# Side-chain choices in a minibinder for a Paenibacillus protein

The target is a Rho termination factor N-terminal domain-containing protein from Paenibacillus: MAKYTVVSPVLQGGVIFTSGEIELDDNQAERLLELGVIEGEIPEEEKDLEDMSATELKSYAKKNEIDLGGATKKEDVLNAILEAEANKGKEDGE

The starting binder has 82 residues: SAPMRAMRIRAEITRMLGAFGRRIVKKHGETDFWVVIKGLTVIFWLSVDPDQRELERDVRDFVELLRRRFPSADVRLYVKRN

Predicted structure:
């Protein structure tokens, strides 16, 4: 749940919002943002790495400065990330 | 002017939706029912259980009222039956 600014009328739960803020879950917000009736950003969610696509895993690795060693398949990218994160926990002088 | 007429129609639909929403909650309680207005497009989403046929009828009647009263509005209704 997050708060969004209403910029076009929305009726929810018997209440009409013509301005101000409305609290929505991410799925509800996605639809209304696409229609342009609310403004705001869906908060980033923590996803389990196993639920991410290959594209999402590569983006995660780049953001976290993880070297994929040329891995391209989802499983290979995931394993590289898991190994890198395990090594961070042990700190062997980098 | 065309922009002025559109604003008046949208305002009236918005007012009617407010009143309608209150009536629905009073008659049927909490429901899975959404409406948005964008320009002159009005979109209703309704999810109904098998025992909510009167609710579906009330929403459909209101959609038809809006279509008759405001022919320049694009009123859409999506119903999910559980």
């Amino acid at each position: 749940m997050a708060k969004y600014t209403v910029v076009s009328p929305v009726l929810q739960g018997g209440v009409i919002f013509t301005s101000g803020e409305i609290e929505l879950d991410d799925n509800q917000a996605e639809r209304l943002l696409e229609l342009g009736v609310i403004e705001g950003e869906i908060p980033e969610e923590e996803k389990d790495l196993e639920d991410m696509s290959a594209t999402e895993l590569k983006s995660y690795a780049k953001k976290n400065e993880i070297d994929l060693g040329g891995a391209t398949k989802k499983e290979d990218v995931l394993n590289a990330i898991l190994e890198a994160e395990a090594n961070k926990g042990k700190e062997d002088g980098e | 002017s065309a922009p002025m007429r559109a604003m008046r129609i949208r305002a009236e639909i918005t007012r009617m939706l407010g009143a309608f929403g209150r009536r629905i909650v009073k008659k049927h309680g909490e429901t899975d029912f959404w409406v948005v207005i964008k320009g002159l497009t009005v979109i209703f989403w309704l999810s109904v259980d098998p025992d909510q046929r009167e609710l579906e009828r009330d929403v459909r009647d209101f959609v038809e009222l809006l279509r008759r009263r405001f022919p320049s509005a694009d009123v859409r209704l999506y119903v999910k039956r559980n």

The site on the target combines strand residues V10, L11, Q12 and I16, loop residues including P9 and V37, and a helical face bearing R31, L32 and L35. The starting binder pairs its first strand with the backbone of target P9 and L11, while its first helix and second strand add side-chain contacts. All structures and binding outcomes here are computed predictions, not measurements.

Each design is made from the running best, initially the starting binder, and compared with it. Target residues are always marked as such, and all others are the binder's.

## Design 1

Problem: What do L17V, G21S and R22Y, all in the first helix, do together?

Solution: Predicted affinity decreases, and the starting binder stays. L17 originally rests against target L11, while G21 and R22 only graze the area around target G14. The variant has no reliably modelled pose, so its contacts cannot show which swap is responsible.

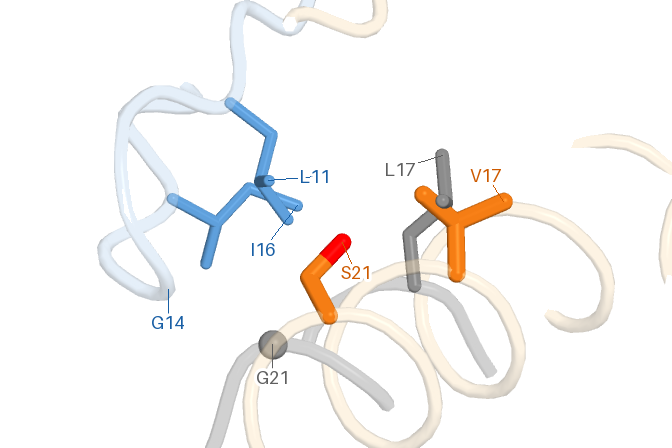
G21S and L17V near target L11, G14 and I16, with old side chains in gray, new ones in orange and target residues in blue. Only one of the repeated predictions is pictured each time, with dashes for its possible hydrogen bonds; the description keeps to bonds found in a majority of the models.

## Design 2

Problem: How does W34T, a much smaller side chain in the first strand, fare?

Solution: The swap is predicted to be beneficial and enters the running best. Tryptophan lies against target Q12 and L32, whereas threonine hydrogen-bonds to that glutamine. W45 picks up target L32, and L17 eases off target L11. Threonine suits strands, and its hydroxyl plausibly makes a better partner for the target's amide.

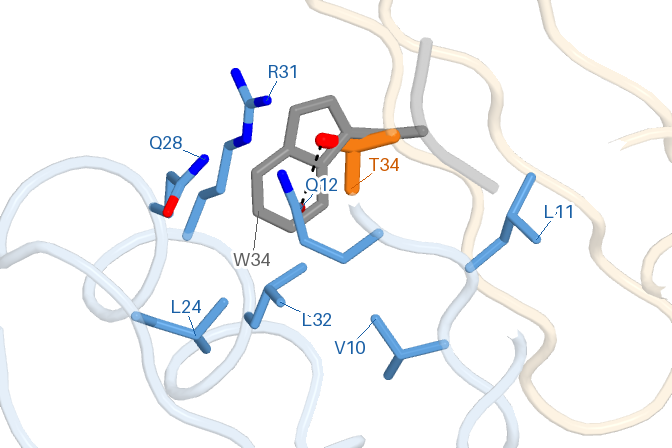
W34T with target Q12, L32 and their neighbors.

## Design 3

Problem: What follows when V36E puts a charge in the first strand?

Solution: Predicted affinity decreases sharply, so V36 remains. Valine sits among target V10, L32 and V37, and the glutamate variant cannot be placed with confidence. Burying a carboxylate in this hydrophobic patch would probably strip away its water with little compensation.

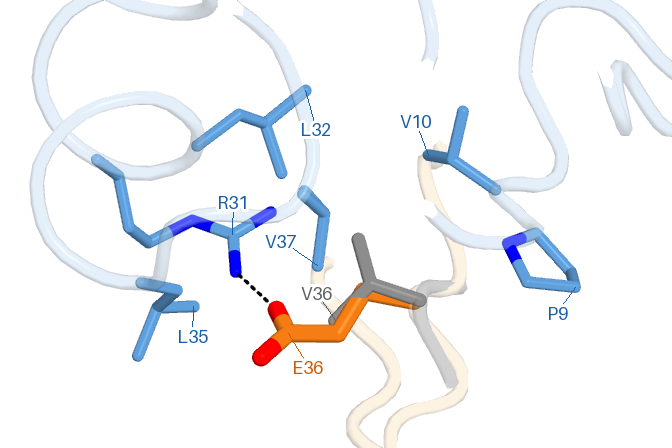
V36E with target V10, L32, L35 and V37.

## Design 4

Problem: R22N and V25Y in the first helix accompany K38Y in the first strand. What is the effect?

Solution: The set is predicted to be strongly deleterious and is dropped. R22 and V25 only skim target G14, but K38 hydrogen-bonds to the backbone of target L35 and leans on target V37. A rigid ring may be unable to do both jobs, though with three swaps and no dependable pose the cause stays open.

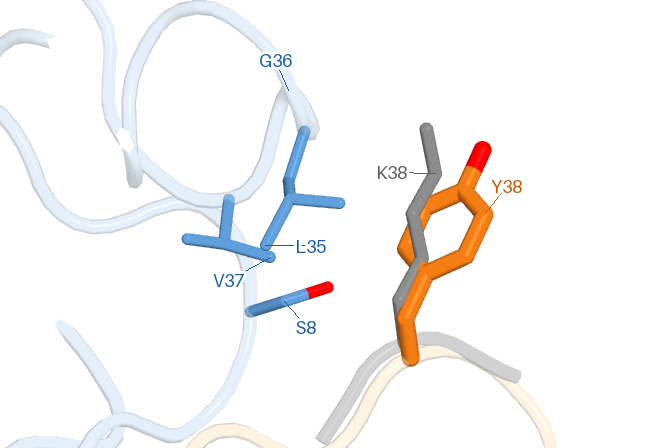
K38Y beside target S8, L35, G36 and V37.

## Design 5

Problem: How does the binder respond to T14A in the first helix, I37R in the first strand and W45L in the second?

Solution: A large decrease in predicted affinity rules this design out. Beforehand, T14 touches target P9 and I16, I37 lies on target P9, and W45 spans target R31, L32 and L35. No trustworthy pose emerges afterward. Shrinking two side chains and charging a third may remove too much nonpolar contact.

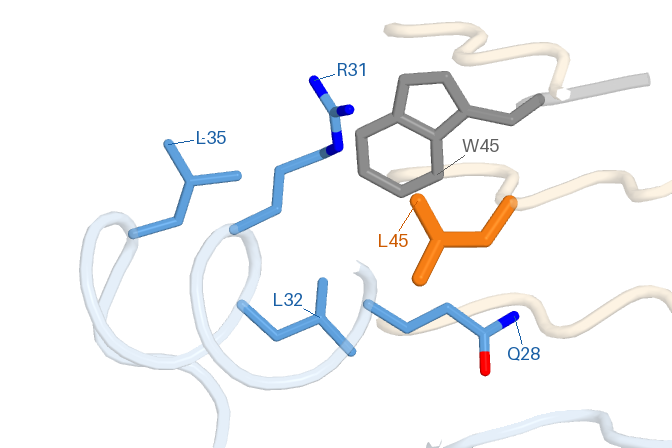
W45L facing target Q28, R31, L32 and L35.

## Design 6

Problem: What happens when V35F adds an aromatic ring to the first strand?

Solution: It is predicted to be highly deleterious, and valine stays. V35 both touches target L11 and shares a backbone hydrogen bond with it. The variant's placement is uncertain, but a ring could plausibly crowd a spot where the two backbones must come close.

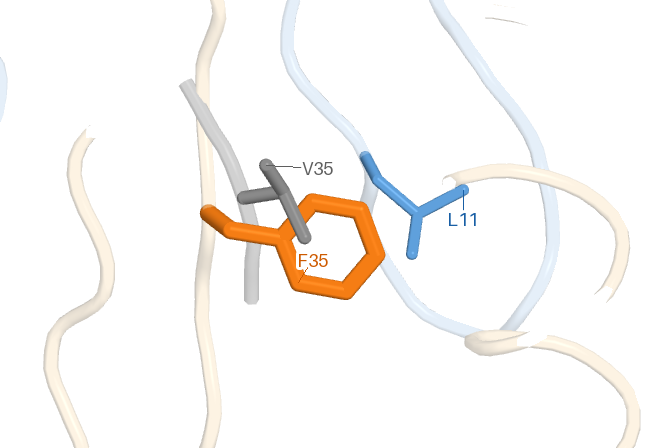
V35F next to target L11.

## Design 7

Problem: I37L exchanges one isomer for another in the first strand. What is the result?

Solution: Predicted affinity increases, and L37 joins T34 in the running best. Both isomers sit against target P9 and make the same backbone hydrogen bond to it, so the contacts do not explain the gain. Moving the branch farther from the backbone may ease the local fit.

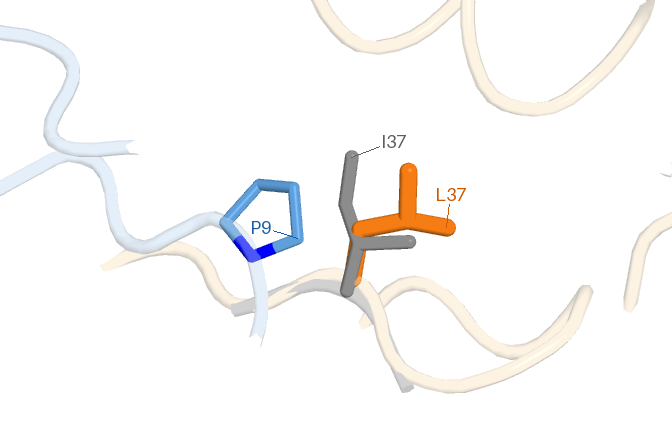
I37L next to target P9.

## Design 8

Problem: What does L17W do in the first helix?

Solution: Predicted affinity decreases steeply, so leucine is kept. L17 makes only glancing contact with target L11 and I16, and the tryptophan variant yields no convincing complex. Light contact need not mean spare room: the large ring may collide with the target or disturb the binder's own fold.

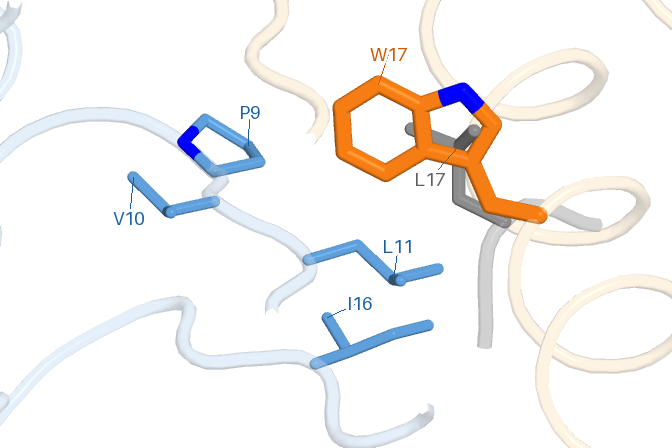
L17W with target P9, V10, L11 and I16.

## Design 9

Problem: How do T14Q and V25H in the first helix combine with T34Q in the first strand?

Solution: Together they are predicted to be deleterious, and none is retained. Q14 keeps target P9 and adds target T18, while H25 stays peripheral. Q34 preserves the hydrogen bond to target Q12, adds one to target R31 and touches target L32. Meanwhile V36 shifts from target V37 to target L32. The added contacts do not account for the decline, though immobilizing flexible polar side chains may cost more than it returns.

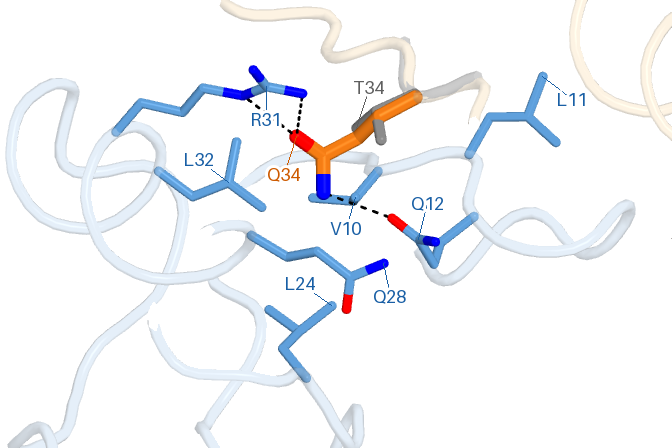
T34Q with target Q12, R31, L32 and their neighbors.

## Design 10

Problem: The first strand receives F33L, V36M and K38L. How does this design compare?

Solution: Its predicted affinity decreases, leaving the running best unchanged. L33 largely gives up the contact F33 has with target L11. M36 keeps target V37 but trades target V10 for target L32 and L35. L38 still meets target V37 but cannot make lysine's hydrogen bond to target L35, a residue I43 also loses. The missing bond and rearranged packing are both plausible causes.

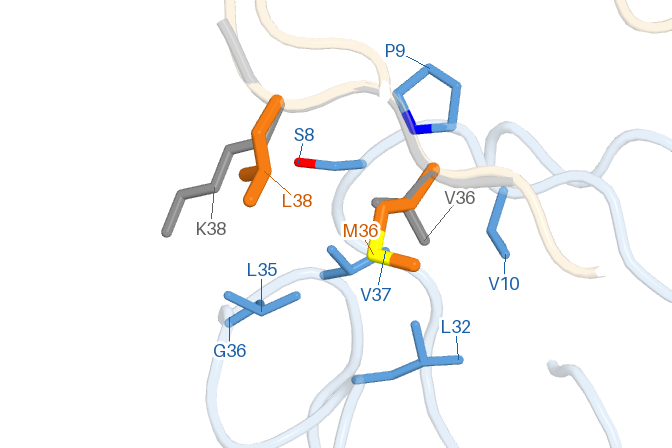
V36M and K38L with target V10, L32, L35 and V37.

## Design 11

Problem: What comes of W45F, a smaller aromatic in the second strand?

Solution: The swap is predicted to be neutral, and W45 stays. Phenylalanine holds target R31 and L35 but not target L32. Elsewhere, L17 gains target I16, while T14 loses target P9 and I43 loses target L35. A single ring appears to cover enough of the target helix.

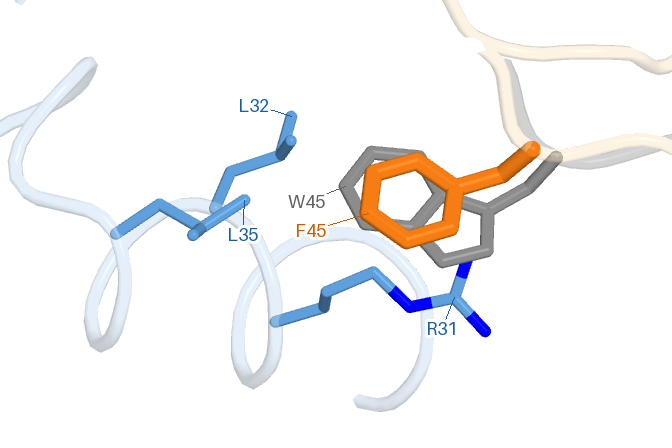
W45F facing target R31, L32 and L35.

## Design 12

Problem: How does L17V in the first helix behave on its own?

Solution: Alone, it is predicted to be strongly deleterious and is discarded. Valine actually settles against target L11 and I16, which leucine only brushes, so lost contact is no explanation. Valine's lower helix propensity, or poorer packing inside the binder, may be responsible.

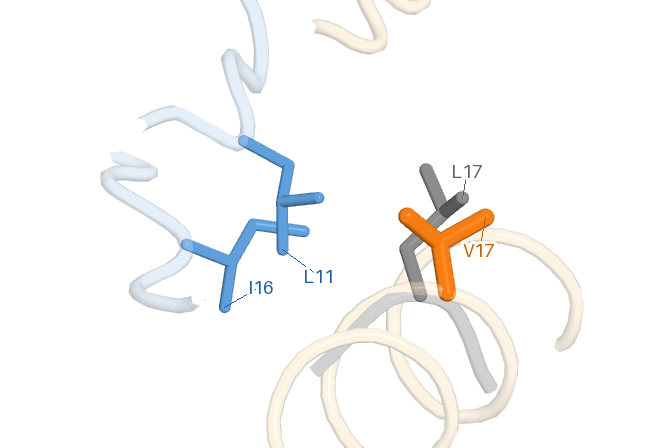
L17V beside target L11 and I16.

## Design 13

Problem: What is the outcome of F33L and V35A in the first strand, with D61S in the second helix?

Solution: Predicted affinity increases, and all three swaps pass into the running best. Position 33 loosens its contact with target L11, while A35 retains both valine's packing and its backbone hydrogen bond there. L17 gains target I16, and position 61 has no consistent target contact in either form. Less bulk near target L11 may let the binder seat better, which would fit V35F, but no swap is isolated.

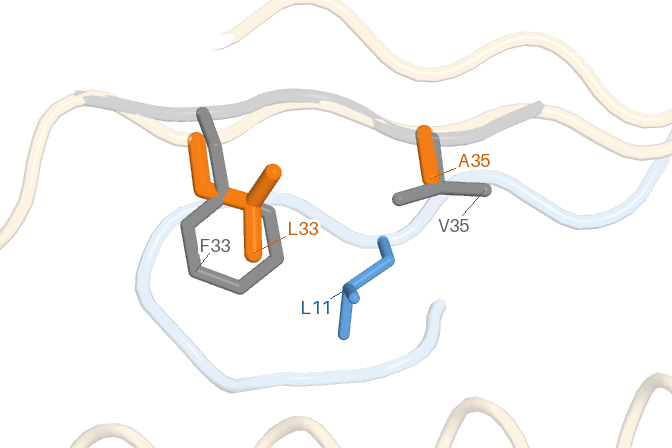
V35A and F33L around target L11.

## Design 14

Problem: T14I and G18A in the first helix now accompany W45F in the second strand. What is their net effect?

Solution: Predicted affinity is about unchanged, so the running best stands. I14 meets target P9 as threonine does, A18 reaches target I16 more fully than glycine, and T34 adds packing against target Q12. F45 again lacks target L32. These changes may each be minor, or may cancel.

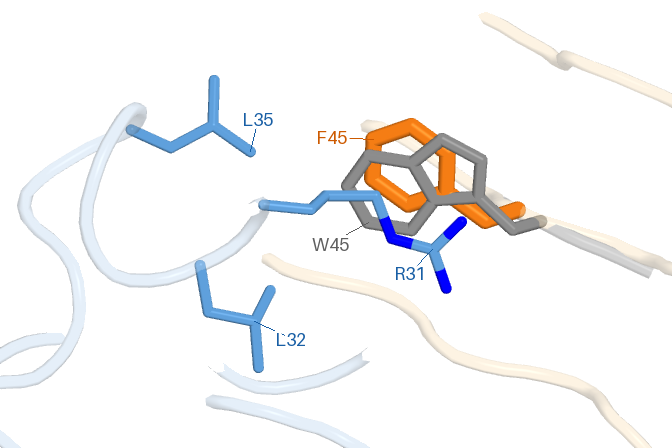
W45F with target R31, L32 and L35.

## Design 15

Problem: How do T14M and R22Q in the first helix fare with W45E in the second strand?

Solution: The combination is predicted to be severely deleterious and is set aside. M14 keeps target P9 and adds target I16, and Q22 remains at the fringe. E45 forms a salt bridge with target R31, but tryptophan's packing across target R31, L32 and L35 disappears, as does I43's contact with target L35. An ion pair probably cannot repay that lost cover, although the other swaps may contribute.

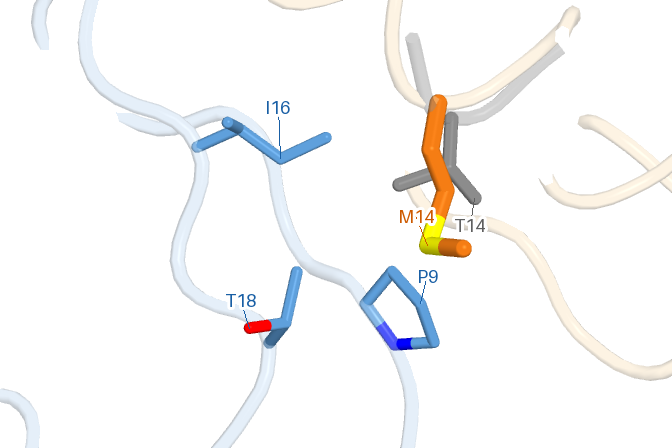
T14M near target P9, I16 and T18.

## Design 16

Problem: What happens when L37S places a small polar residue in the first strand?

Solution: The change is predicted to be neutral, and L37 is retained. Serine keeps both the contact with target P9 and the backbone hydrogen bond. Since leucine outranks isoleucine and serine matches leucine, backbone pairing and local shape seem to matter more here than hydrophobic bulk.

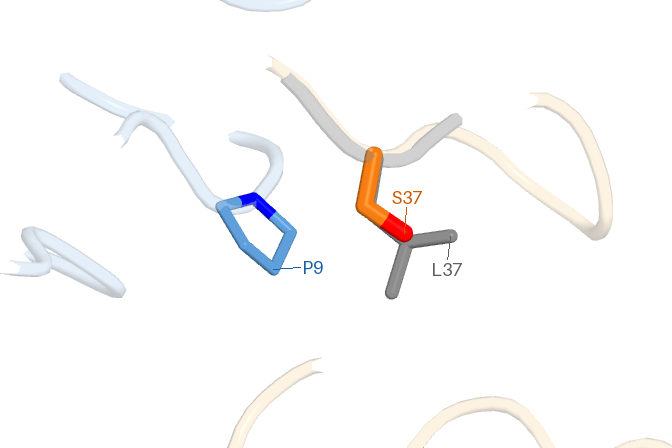
L37S beside target P9.

## What the target wants from a binder

The overall best is design 13, which carries F33L, W34T, V35A, I37L and D61S. Its predicted affinity is far higher than the starting binder's, and its interface is modelled with confidence.

Its sequence is: SAPMRAMRIRAEITRMLGAFGRRIVKKHGETDLTAVLKGLTVIFWLSVDPDQRELERDVRSFVELLRRRFPSADVRLYVKRN

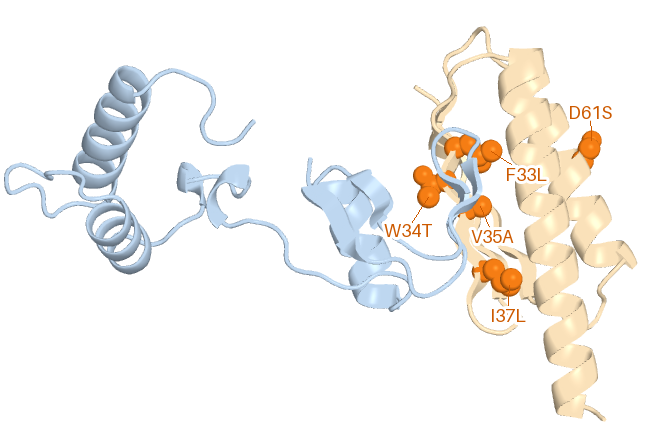
The whole final complex, with the target in pale blue, the binder in pale orange and side chains that differ from the start as orange spheres.

The predictions favor a first strand that pairs with the backbone of target L11 and P9 through positions 35 and 37. They prefer a small side chain at 35, while leucine and serine serve about equally at 37. Along that strand, they favor threonine at 34 to hydrogen-bond with target Q12 and a compact hydrophobic residue at 36 against target V10 and V37. Lysine at 38 bonds to the backbone of target L35, though its value is inferred only from combined swaps.

Beyond the strand, the predictions favor leucine at 17 near target I16 and an aromatic ring at 45 over target R31 and L35. They argue against phenylalanine at 35, glutamate at 36, valine or tryptophan at 17 and, less directly, loss of the ring at 45. Extra hydrogen bonds or a salt bridge do not reliably raise predicted affinity when the surrounding hydrophobic packing is disturbed.